Nanobody design against a bacterial acylphosphatase

The target is an acylphosphatase from Bacillaceae: MAKLHAHMIISGRVQGVGFRFTTLQLADKYGITGWVRNLPDSTVEIEAEGKAEQLYQFIDQIKAGPSRVAKVRNVELSISDQLINYRTFNLKH

The starting binder is a nanobody, numbered sequentially along its chain: QVQLVESGGGLVQPGGSLRLSCAASGFTLTSYYMYWVRQAPGKGPEWLSHMYGEDGSTKYTDSVKGRFTISRDNAKNTLYLQMNSLKPDDTAVYYCVAESERENGLEYWGQGTQVTVSS

Folding the sequences together gives this model.
Amino acid sequence: MAKLHAHMIISGRVQGVGFRFTTLQLADKYGITGWVRNLPDSTVEIEAEGKAEQLYQFIDQIKAGPSRVAKVRNVELSISDQLINYRTFNLKH
Amino acid sequence: QVQLVESGGGLVQPGGSLRLSCAASGFTLTSYYMYWVRQAPGKGPEWLSHMYGEDGSTKYTDSVKGRFTISRDNAKNTLYLQMNSLKPDDTAVYYCVAESERENGLEYWGQGTQVTVSS
């Protein structure tokens, strides 16, 4: 039951298109904790922790564009076994 | 001058129903992602449902699916949340939220309306 930590910077058509809110729903579905936020450079930043299999499924869904109008061009992904131990998944500002 | 004003909250017994309204001004509902979000005491915000586009595409979080229904009246520029089979865990302040693509996802929030489910 190994948990992993993922950090992602997502670029594309990802702000103002329901991306962050659909990410919250995906995190709940896969038991992921962490947060999501918009950055001033028009990217989205995610920190996500969960069991390895569920975390990779979450990441795959993010890469595919979690909302109907979102278009993901690139994901800068970092995976680590060093956990922050987030308890919930929230919008961050 | 975007404004969102929620109403329809109140005290209700478990199993009861409420309908929340969100009157929007300064923009057209169909052009924004519109959301219902609730915040219970001591908890973070929970994003319950959204509606987008001319066709009114909708999604719900699992905790309210089948019990809550998001809808709108485009002529009145008003968003609704019909809440049925209410439980004490539904007690929260409920917010209407609009998300702007043109402003890099800037969120407009109403002041919220209190829903209390208690016997």

All structures and binding effects described here are computed, not measured.

Does Y33L disrupt the binder's association with the target? No, predicted association is about the same. The binder's Tyr33, in CDR1, rests against the target's loop residues Val17, Gly18 and Val69, while the smaller leucine reaches only Val17. The binder's Tyr52 gains a hydrogen bond to that valine's backbone, which may offset contacts lost here and in CDR3. The starting design remains the reference, the best design so far, on which each candidate is built.

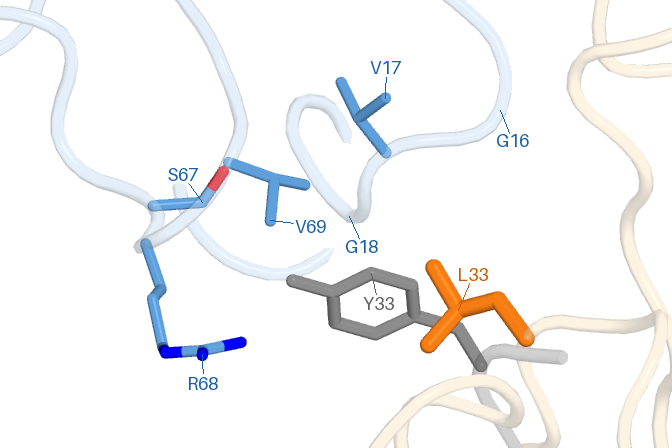
Y33L beside the target's Val17, Gly18 and Val69, with the old side chain gray, the new one orange and target residues blue. Here and below, any dashes link polar atoms that lie close in one sampled model; the discussion ignores those that don't recur across predictions.

Does the S57Y variant retain less affinity for the target than the reference? No, it is predicted to hold more. Both serine and tyrosine at this CDR2 position lie against the target's loop residue Arg68. An aromatic ring offers arginine a much broader surface, which probably outweighs the packing that the binder's Trp47 and Glu107 lose on the target's helix. S57Y is carried into the new reference.

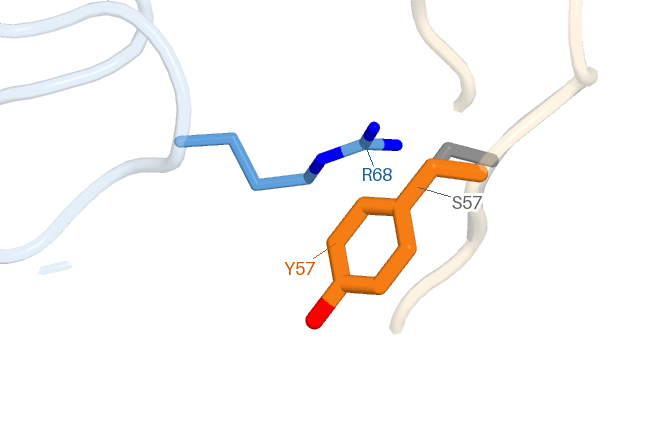
S57Y beside the target's Arg68.

True or false: relative to the reference, Y33H+E99D+E107Q would favor binding. False; it is predicted to disfavor binding strongly, and no reliable pose emerges. In the reference, the binder's Tyr33 hydrogen bonds to the backbone of the target's Val17, while Glu99 and Glu107 in CDR3 form salt bridges with Arg20 on the target's helix. Shortening one acid and neutralizing the other could undo that pairing, though no swap can be blamed individually.

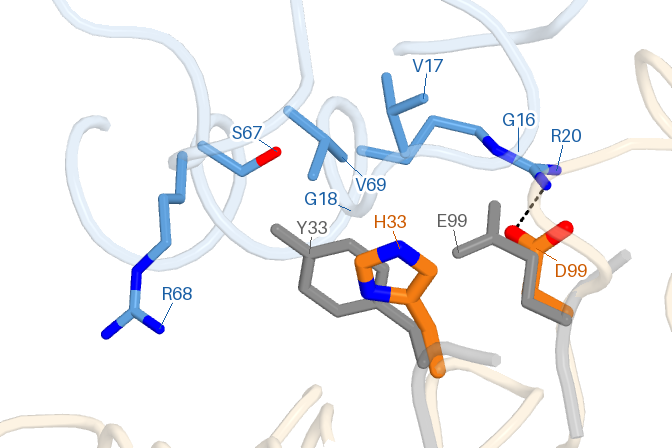
Y33H and E99D near the target's Val17, Gly18 and Arg20.

Will K59R+G105R+E107D let the binder engage the target more strongly? No, far less strongly in the prediction. The binder's Asp107 still pairs with the target's Arg20, and position 59 in CDR2 stays at the fringe of the interface. In CDR3, however, Gly105's backbone hydrogen bond to Arg20 gives way to an arginine lying against the target's Leu39 and Pro40. The pose shifts, and the binder's Glu101 loses its salt bridge to the target's Arg13. Added bulk at 105 is a plausible cause, but it is not isolated here.

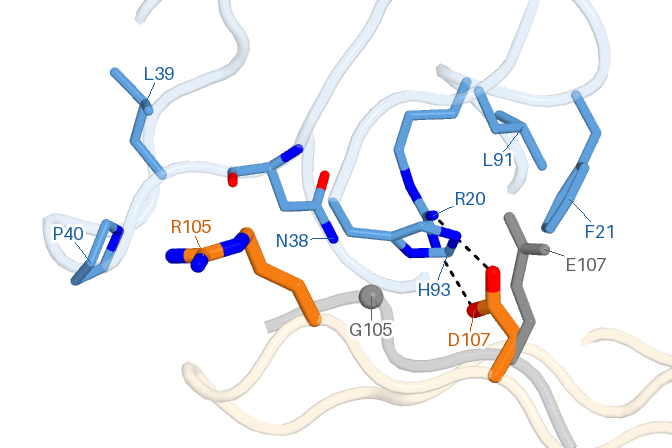
G105R and E107D near the target's Arg20, Phe21, Leu39 and Pro40, with the old binder laid onto the new pose.

Does Y33F+Y35P+Y52L disrupt association with the target? Yes, the modelled association is weaker. The binder's Phe33 lacks the hydroxyl of tyrosine, and the hydrogen bond to the target's Val17 backbone disappears. Pro35 in CDR1 still meets the target's Phe21, and Leu52 in CDR2 still meets Val69, but the binder moves and CDR3 exchanges hydrogen bond partners. Proline may also strain the local backbone, although these effects cannot be separated.

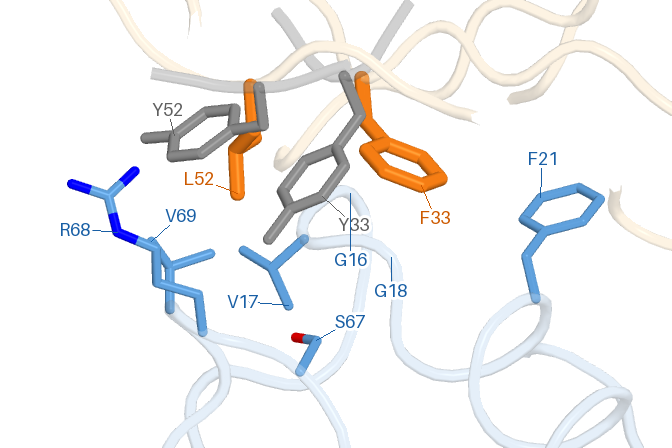
Y33F and Y52L near the target's Val17, Phe21 and Val69.

Does the E101H variant retain less affinity than the reference? Yes, it is predicted to retain much less. The binder's Glu101, in CDR3, forms a salt bridge with the target's Arg13 and lies along Gly16 and Val17. Histidine keeps the latter contacts but loses Arg13, suggesting that in this pose the negative charge is what matters.

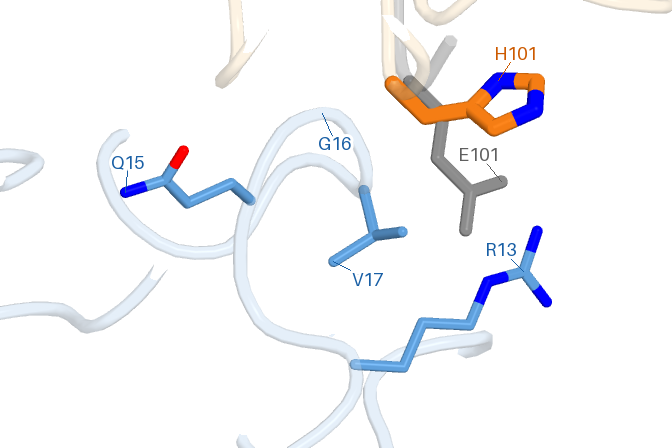
E101H near the target's Arg13, Gly16 and Val17.

True or false: D55E+Y57S+E101V would favor binding. False; predicted binding falls sharply, with no dependable placement on the target. The swaps lengthen the binder's Asp55, the CDR2 acid paired with the target's Arg68, remove the tyrosine ring beside it, and take away Glu101's charge opposite the target's Arg13. Disturbing the partners of both arginines at once may explain the loss.

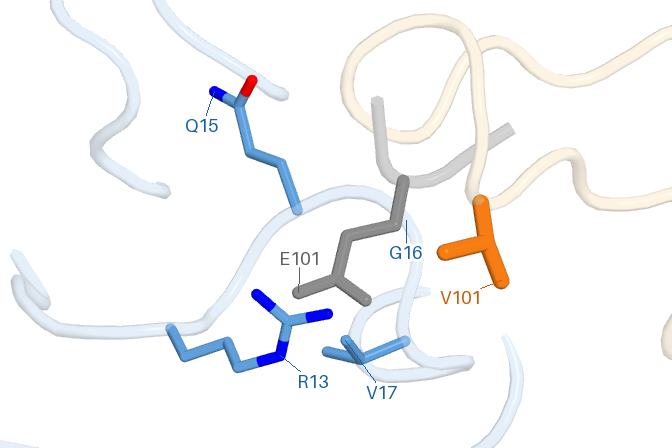
E101V near the target's Arg13, Gly16 and Val17.

Will D55N+Y57F+G105N let the binder engage more strongly? No, the computed engagement is far weaker, and the pose is uncertain. Phenylalanine preserves a ring at binder position 57, but Asn55 lacks the charge for a salt bridge with the target's Arg68. Asn105 adds a side chain where the binder's backbone bonds to the target's Arg20. Either could be costly, and this candidate cannot tell them apart.

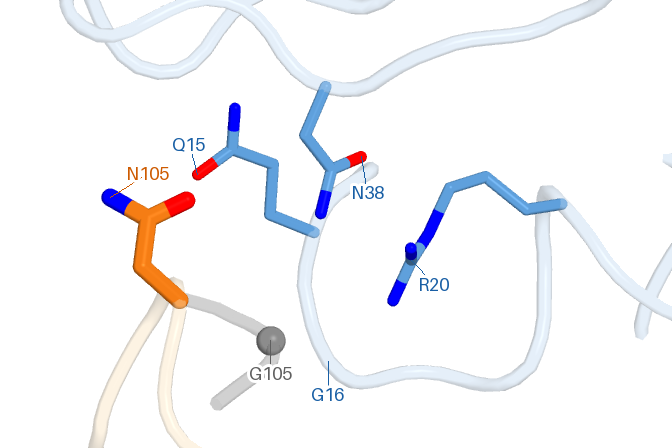
G105N near the target's Gln15, Arg20 and Asn38, with the variant laid onto the earlier design's pose.

Does Y52I+Y57W+N104Y disrupt association? Yes, severely according to the prediction, which finds no convincing complex. In the reference, the binder's Tyr52 and Tyr57 cover the target's Val69 and Arg68, while Asn104 in CDR3 only brushes Gln15, Gly16, Asn38 and Ser42. Reshaping the CDR2 surface or crowding this polar patch with a ring might be responsible, but there are no new contacts to judge by.

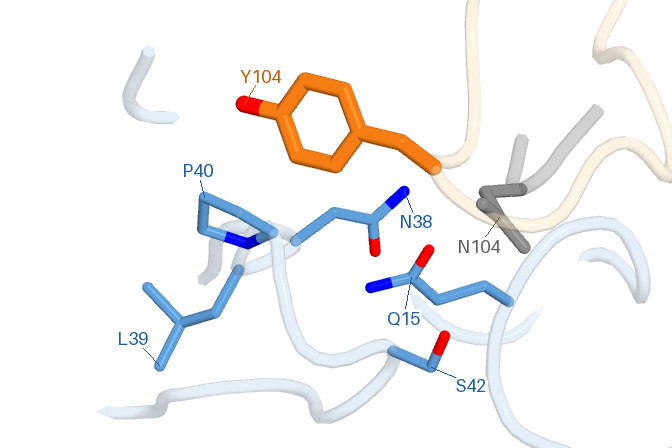
N104Y near the target's Gln15, Asn38 and Ser42.

Does the D55Q variant retain less affinity than the reference? Yes, its predicted affinity is far lower. The binder's Asp55 forms a salt bridge with the target's Arg68, whereas the longer, neutral glutamine finds no lasting partner. As this is the only swap, it points to that charge pair as a major anchor.

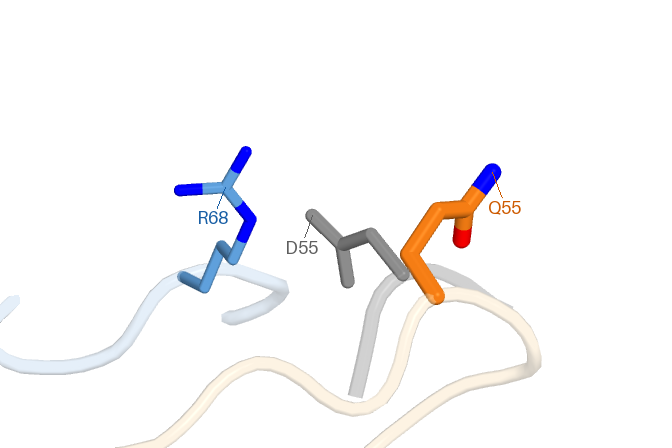
D55Q beside the target's Arg68.

True or false: S100Q would favor binding. False; it is expected to disfavor binding. Serine and glutamine at this CDR3 position both merely graze the target's Gly16. Elsewhere the binder gains some packing and a hydrogen bond, and its Asp62 moves away from the like-charged Asp28 of the target. Those changes look helpful, so the contacts do not explain the decline.

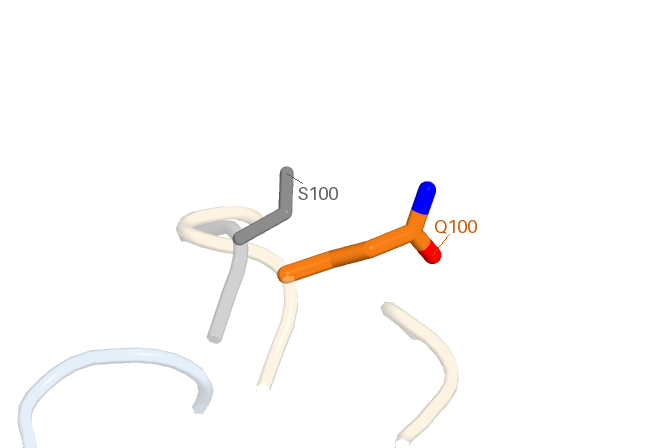
S100Q, with no target residue close enough to be drawn.

Will N104D let the binder engage more strongly? No, it is modelled to engage less strongly. The binder's Asn104 only skims the target, and aspartate likewise stays loosely near Gln15 and Asn38. A negative charge without a positive partner may be unwelcome in a loop already rich in glutamate, but the contacts give no clear reason.

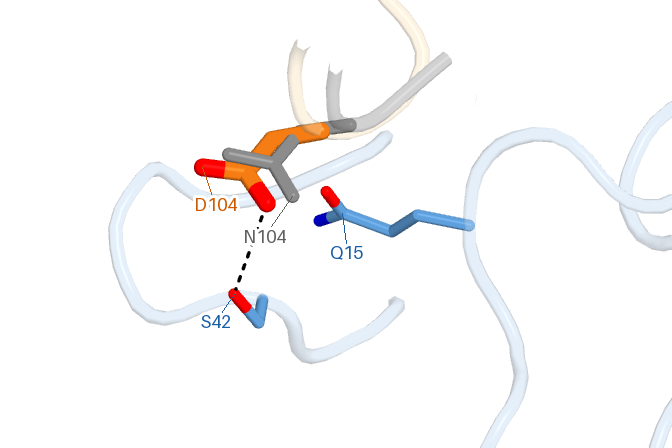
N104D near the target's Gln15 and Ser42.

Does D55S disrupt association? Yes, predicted association is greatly weakened, and no trustworthy pose remains. Serine is small and polar, but cannot replace the salt bridge from the binder's Asp55 to the target's Arg68. With both a shorter and a longer neutral residue faring poorly, the missing charge is the likely common cause.

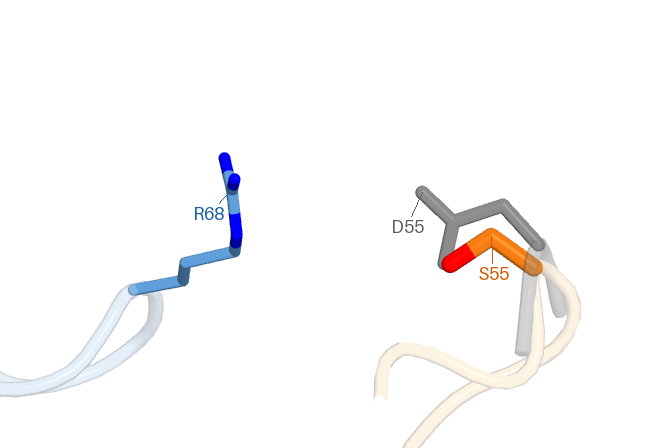
D55S beside the target's Arg68.

Does the G105N variant retain less affinity than the reference? Yes, far less by computation, and the binder has no well-defined position. Its Gly105 hydrogen bonds to the target's Arg20 through the backbone, which asparagine could in principle also do. The loss therefore suggests that this spot needs glycine's small size or backbone freedom, consistent with the earlier candidate carrying arginine here.

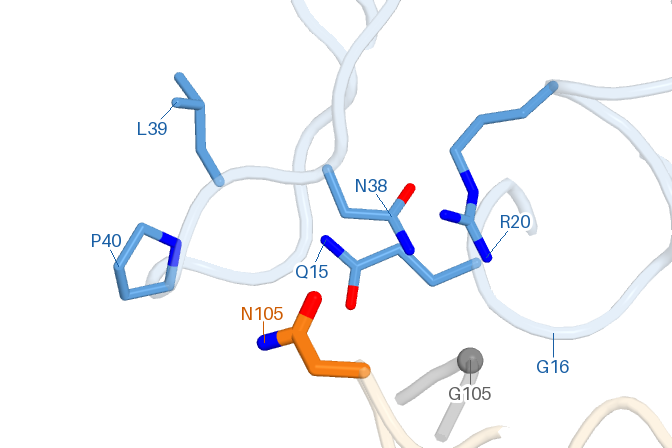
G105N near the target's Gln15, Arg20 and Asn38, with the variant laid onto the earlier design's pose.

True or false: Y33W+Y35F+E101D would favor binding. False; the prediction strongly disfavors it and yields no credible arrangement. Tryptophan enlarges the binder's ring beside the target's Val17 and Gly18, phenylalanine removes a hydroxyl near the target's Phe21, and aspartate shortens the reach toward its Arg13. Each swap keeps its chemical class, so size and geometry may matter here, though their shares are unknown.

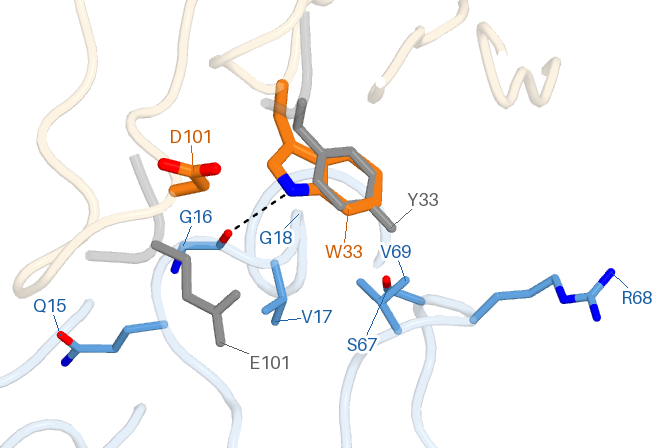
Y33W and E101D near the target's Gly16, Val17 and Val69.

Will Y33L+Y35H+E103S let the binder engage more strongly? Yes, much more strongly in the prediction. The binder's Leu33 keeps only the contact with the target's Val17, His35 takes over against Phe21, and CDR3 position 103 has no stable contact before or after. The pose shifts, bringing the framework's Val37 onto the target's Phe21 and its Pro45 onto Leu24 and Asn90. The binder's Asp62 leaves the target's Asp28, and Gly105 gives up its bond to Arg20.

Smaller CDR1 side chains may let the framework settle against the target's helix, and losing an unpaired acid may help too. Y33L alone made little difference in the starting design, and no single swap can be credited. All three enter the new reference.

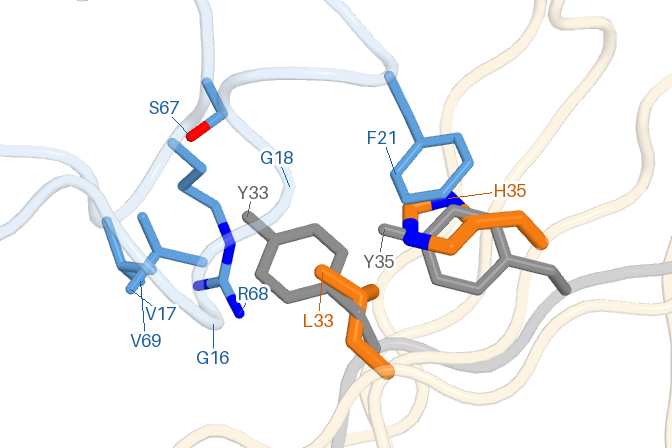
Y33L and Y35H near the target's Val17, Gly18 and Phe21.

Does E101H disrupt association when made on this reference? No, association is predicted to improve. In the shifted pose, the binder's Glu101 has no salt bridge to the target's Arg13 and only grazes Gly16. Histidine hydrogen bonds to the Gly16 backbone, while the binder's Asn104 gains bonds to the target's Gln15 and Pro40, and its Lys59 to Pro66. The swap that hurt earlier probably helps now because there is no charge pair to sacrifice. E101H joins the reference.

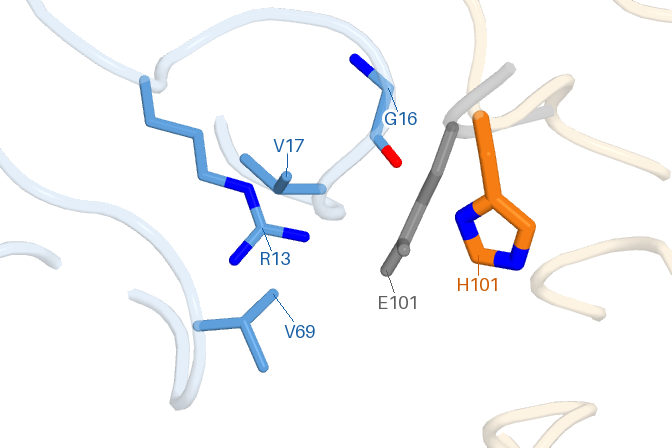
E101H near the target's Arg13, Gly16 and Val17.

Does the D55Y variant retain less affinity than the reference? Yes, it is expected to retain far less. The salt bridge to the target's Arg68 vanishes, the new tyrosine makes no persistent contact, and the binder's Tyr52 also loses its hold on that arginine. A ring suits position 57 but apparently cannot stand in for the charge at 55, even in the shifted pose.

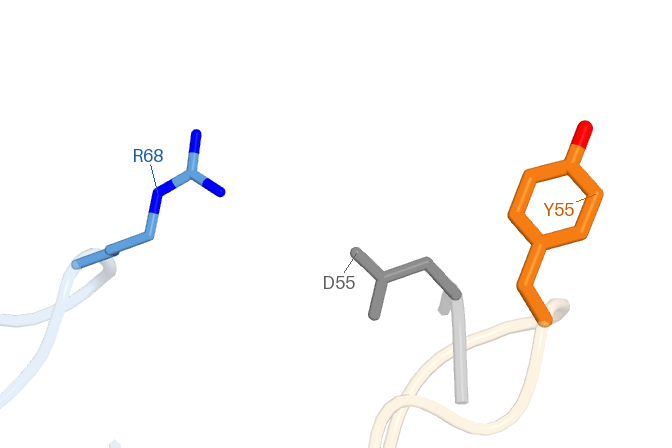
D55Y beside the target's Arg68.

True or false: H35M+D55Q+N104M would favor binding. False; computed binding is much poorer, without a reliable pose. The swaps replace the binder's His35 against the target's Phe21, its Asp55 opposite Arg68, and its Asn104, now bonded to Gln15 and Pro40. D55Q was very damaging alone on an earlier reference and may suffice here, so little can be concluded about either methionine.

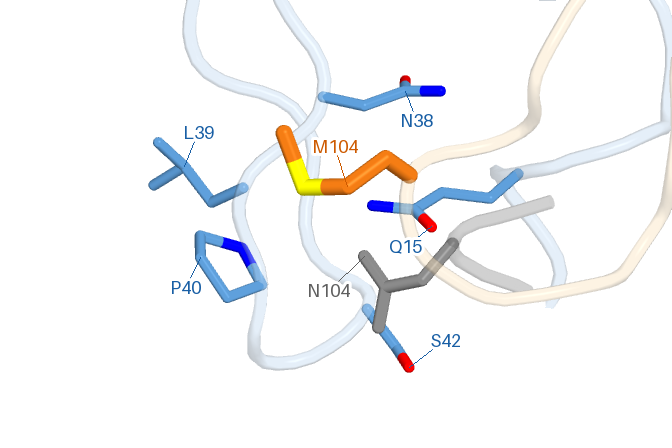
N104M near the target's Gln15, Pro40 and Ser42.

The best design overall carries Y33L+Y35H+S57Y+E101H+E103S. It is predicted to bind far better than the start, with a confidently modelled interface: QVQLVESGGGLVQPGGSLRLSCAASGFTLTSYLMHWVRQAPGKGPEWLSHMYGEDGYTKYTDSVKGRFTISRDNAKNTLYLQMNSLKPDDTAVYYCVAESHRSNGLEYWGQGTQVTVSS

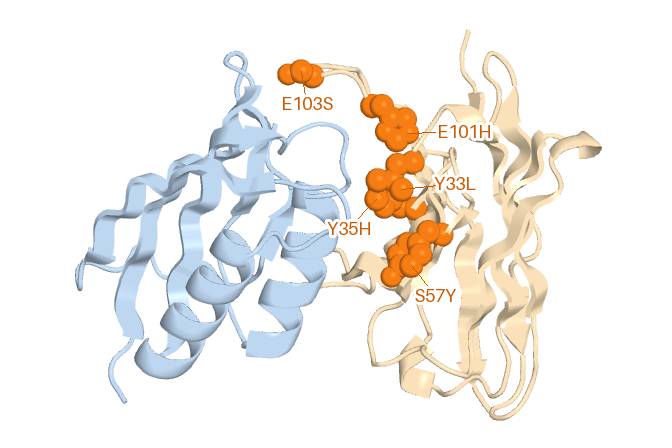
The whole final complex, with the target pale blue, the binder pale orange and side chains that differ from the start as orange spheres.

What does this target want from a binder? The predictions favor acids facing its arginines. The clearest case is the binder's Asp55 opposite the target's Arg68, flanked by Tyr52 and Tyr57. The binder's Glu99 and Glu107 pair with the target's Arg20, although neither was changed alone.

On the target's helix, the predictions favor a largely nonpolar, close-fitting surface. Its Phe21 is surrounded by the binder's His35, Val37, Trp47, Val97, Glu99 and Trp109, and its Leu24 meets Pro45 and Trp47. Leucine at 33 and histidine at 35, smaller than the original tyrosines, accompany this fit.

Along the target's loops, the predictions favor hydrogen bonding from CDR3: Glu99 and His101 to the Gly16 backbone, Ser103 to Gln15 and Ser42, and Asn104 to Gln15 and Pro40. Position 101 depends on the pose, with glutamate preferred when it reaches the target's Arg13 and histidine when it does not.

The predictions argue against a neutral residue at binder position 55 and, at least in the earlier pose, against replacing Gly105 or placing glutamine at 100 or aspartate at 104.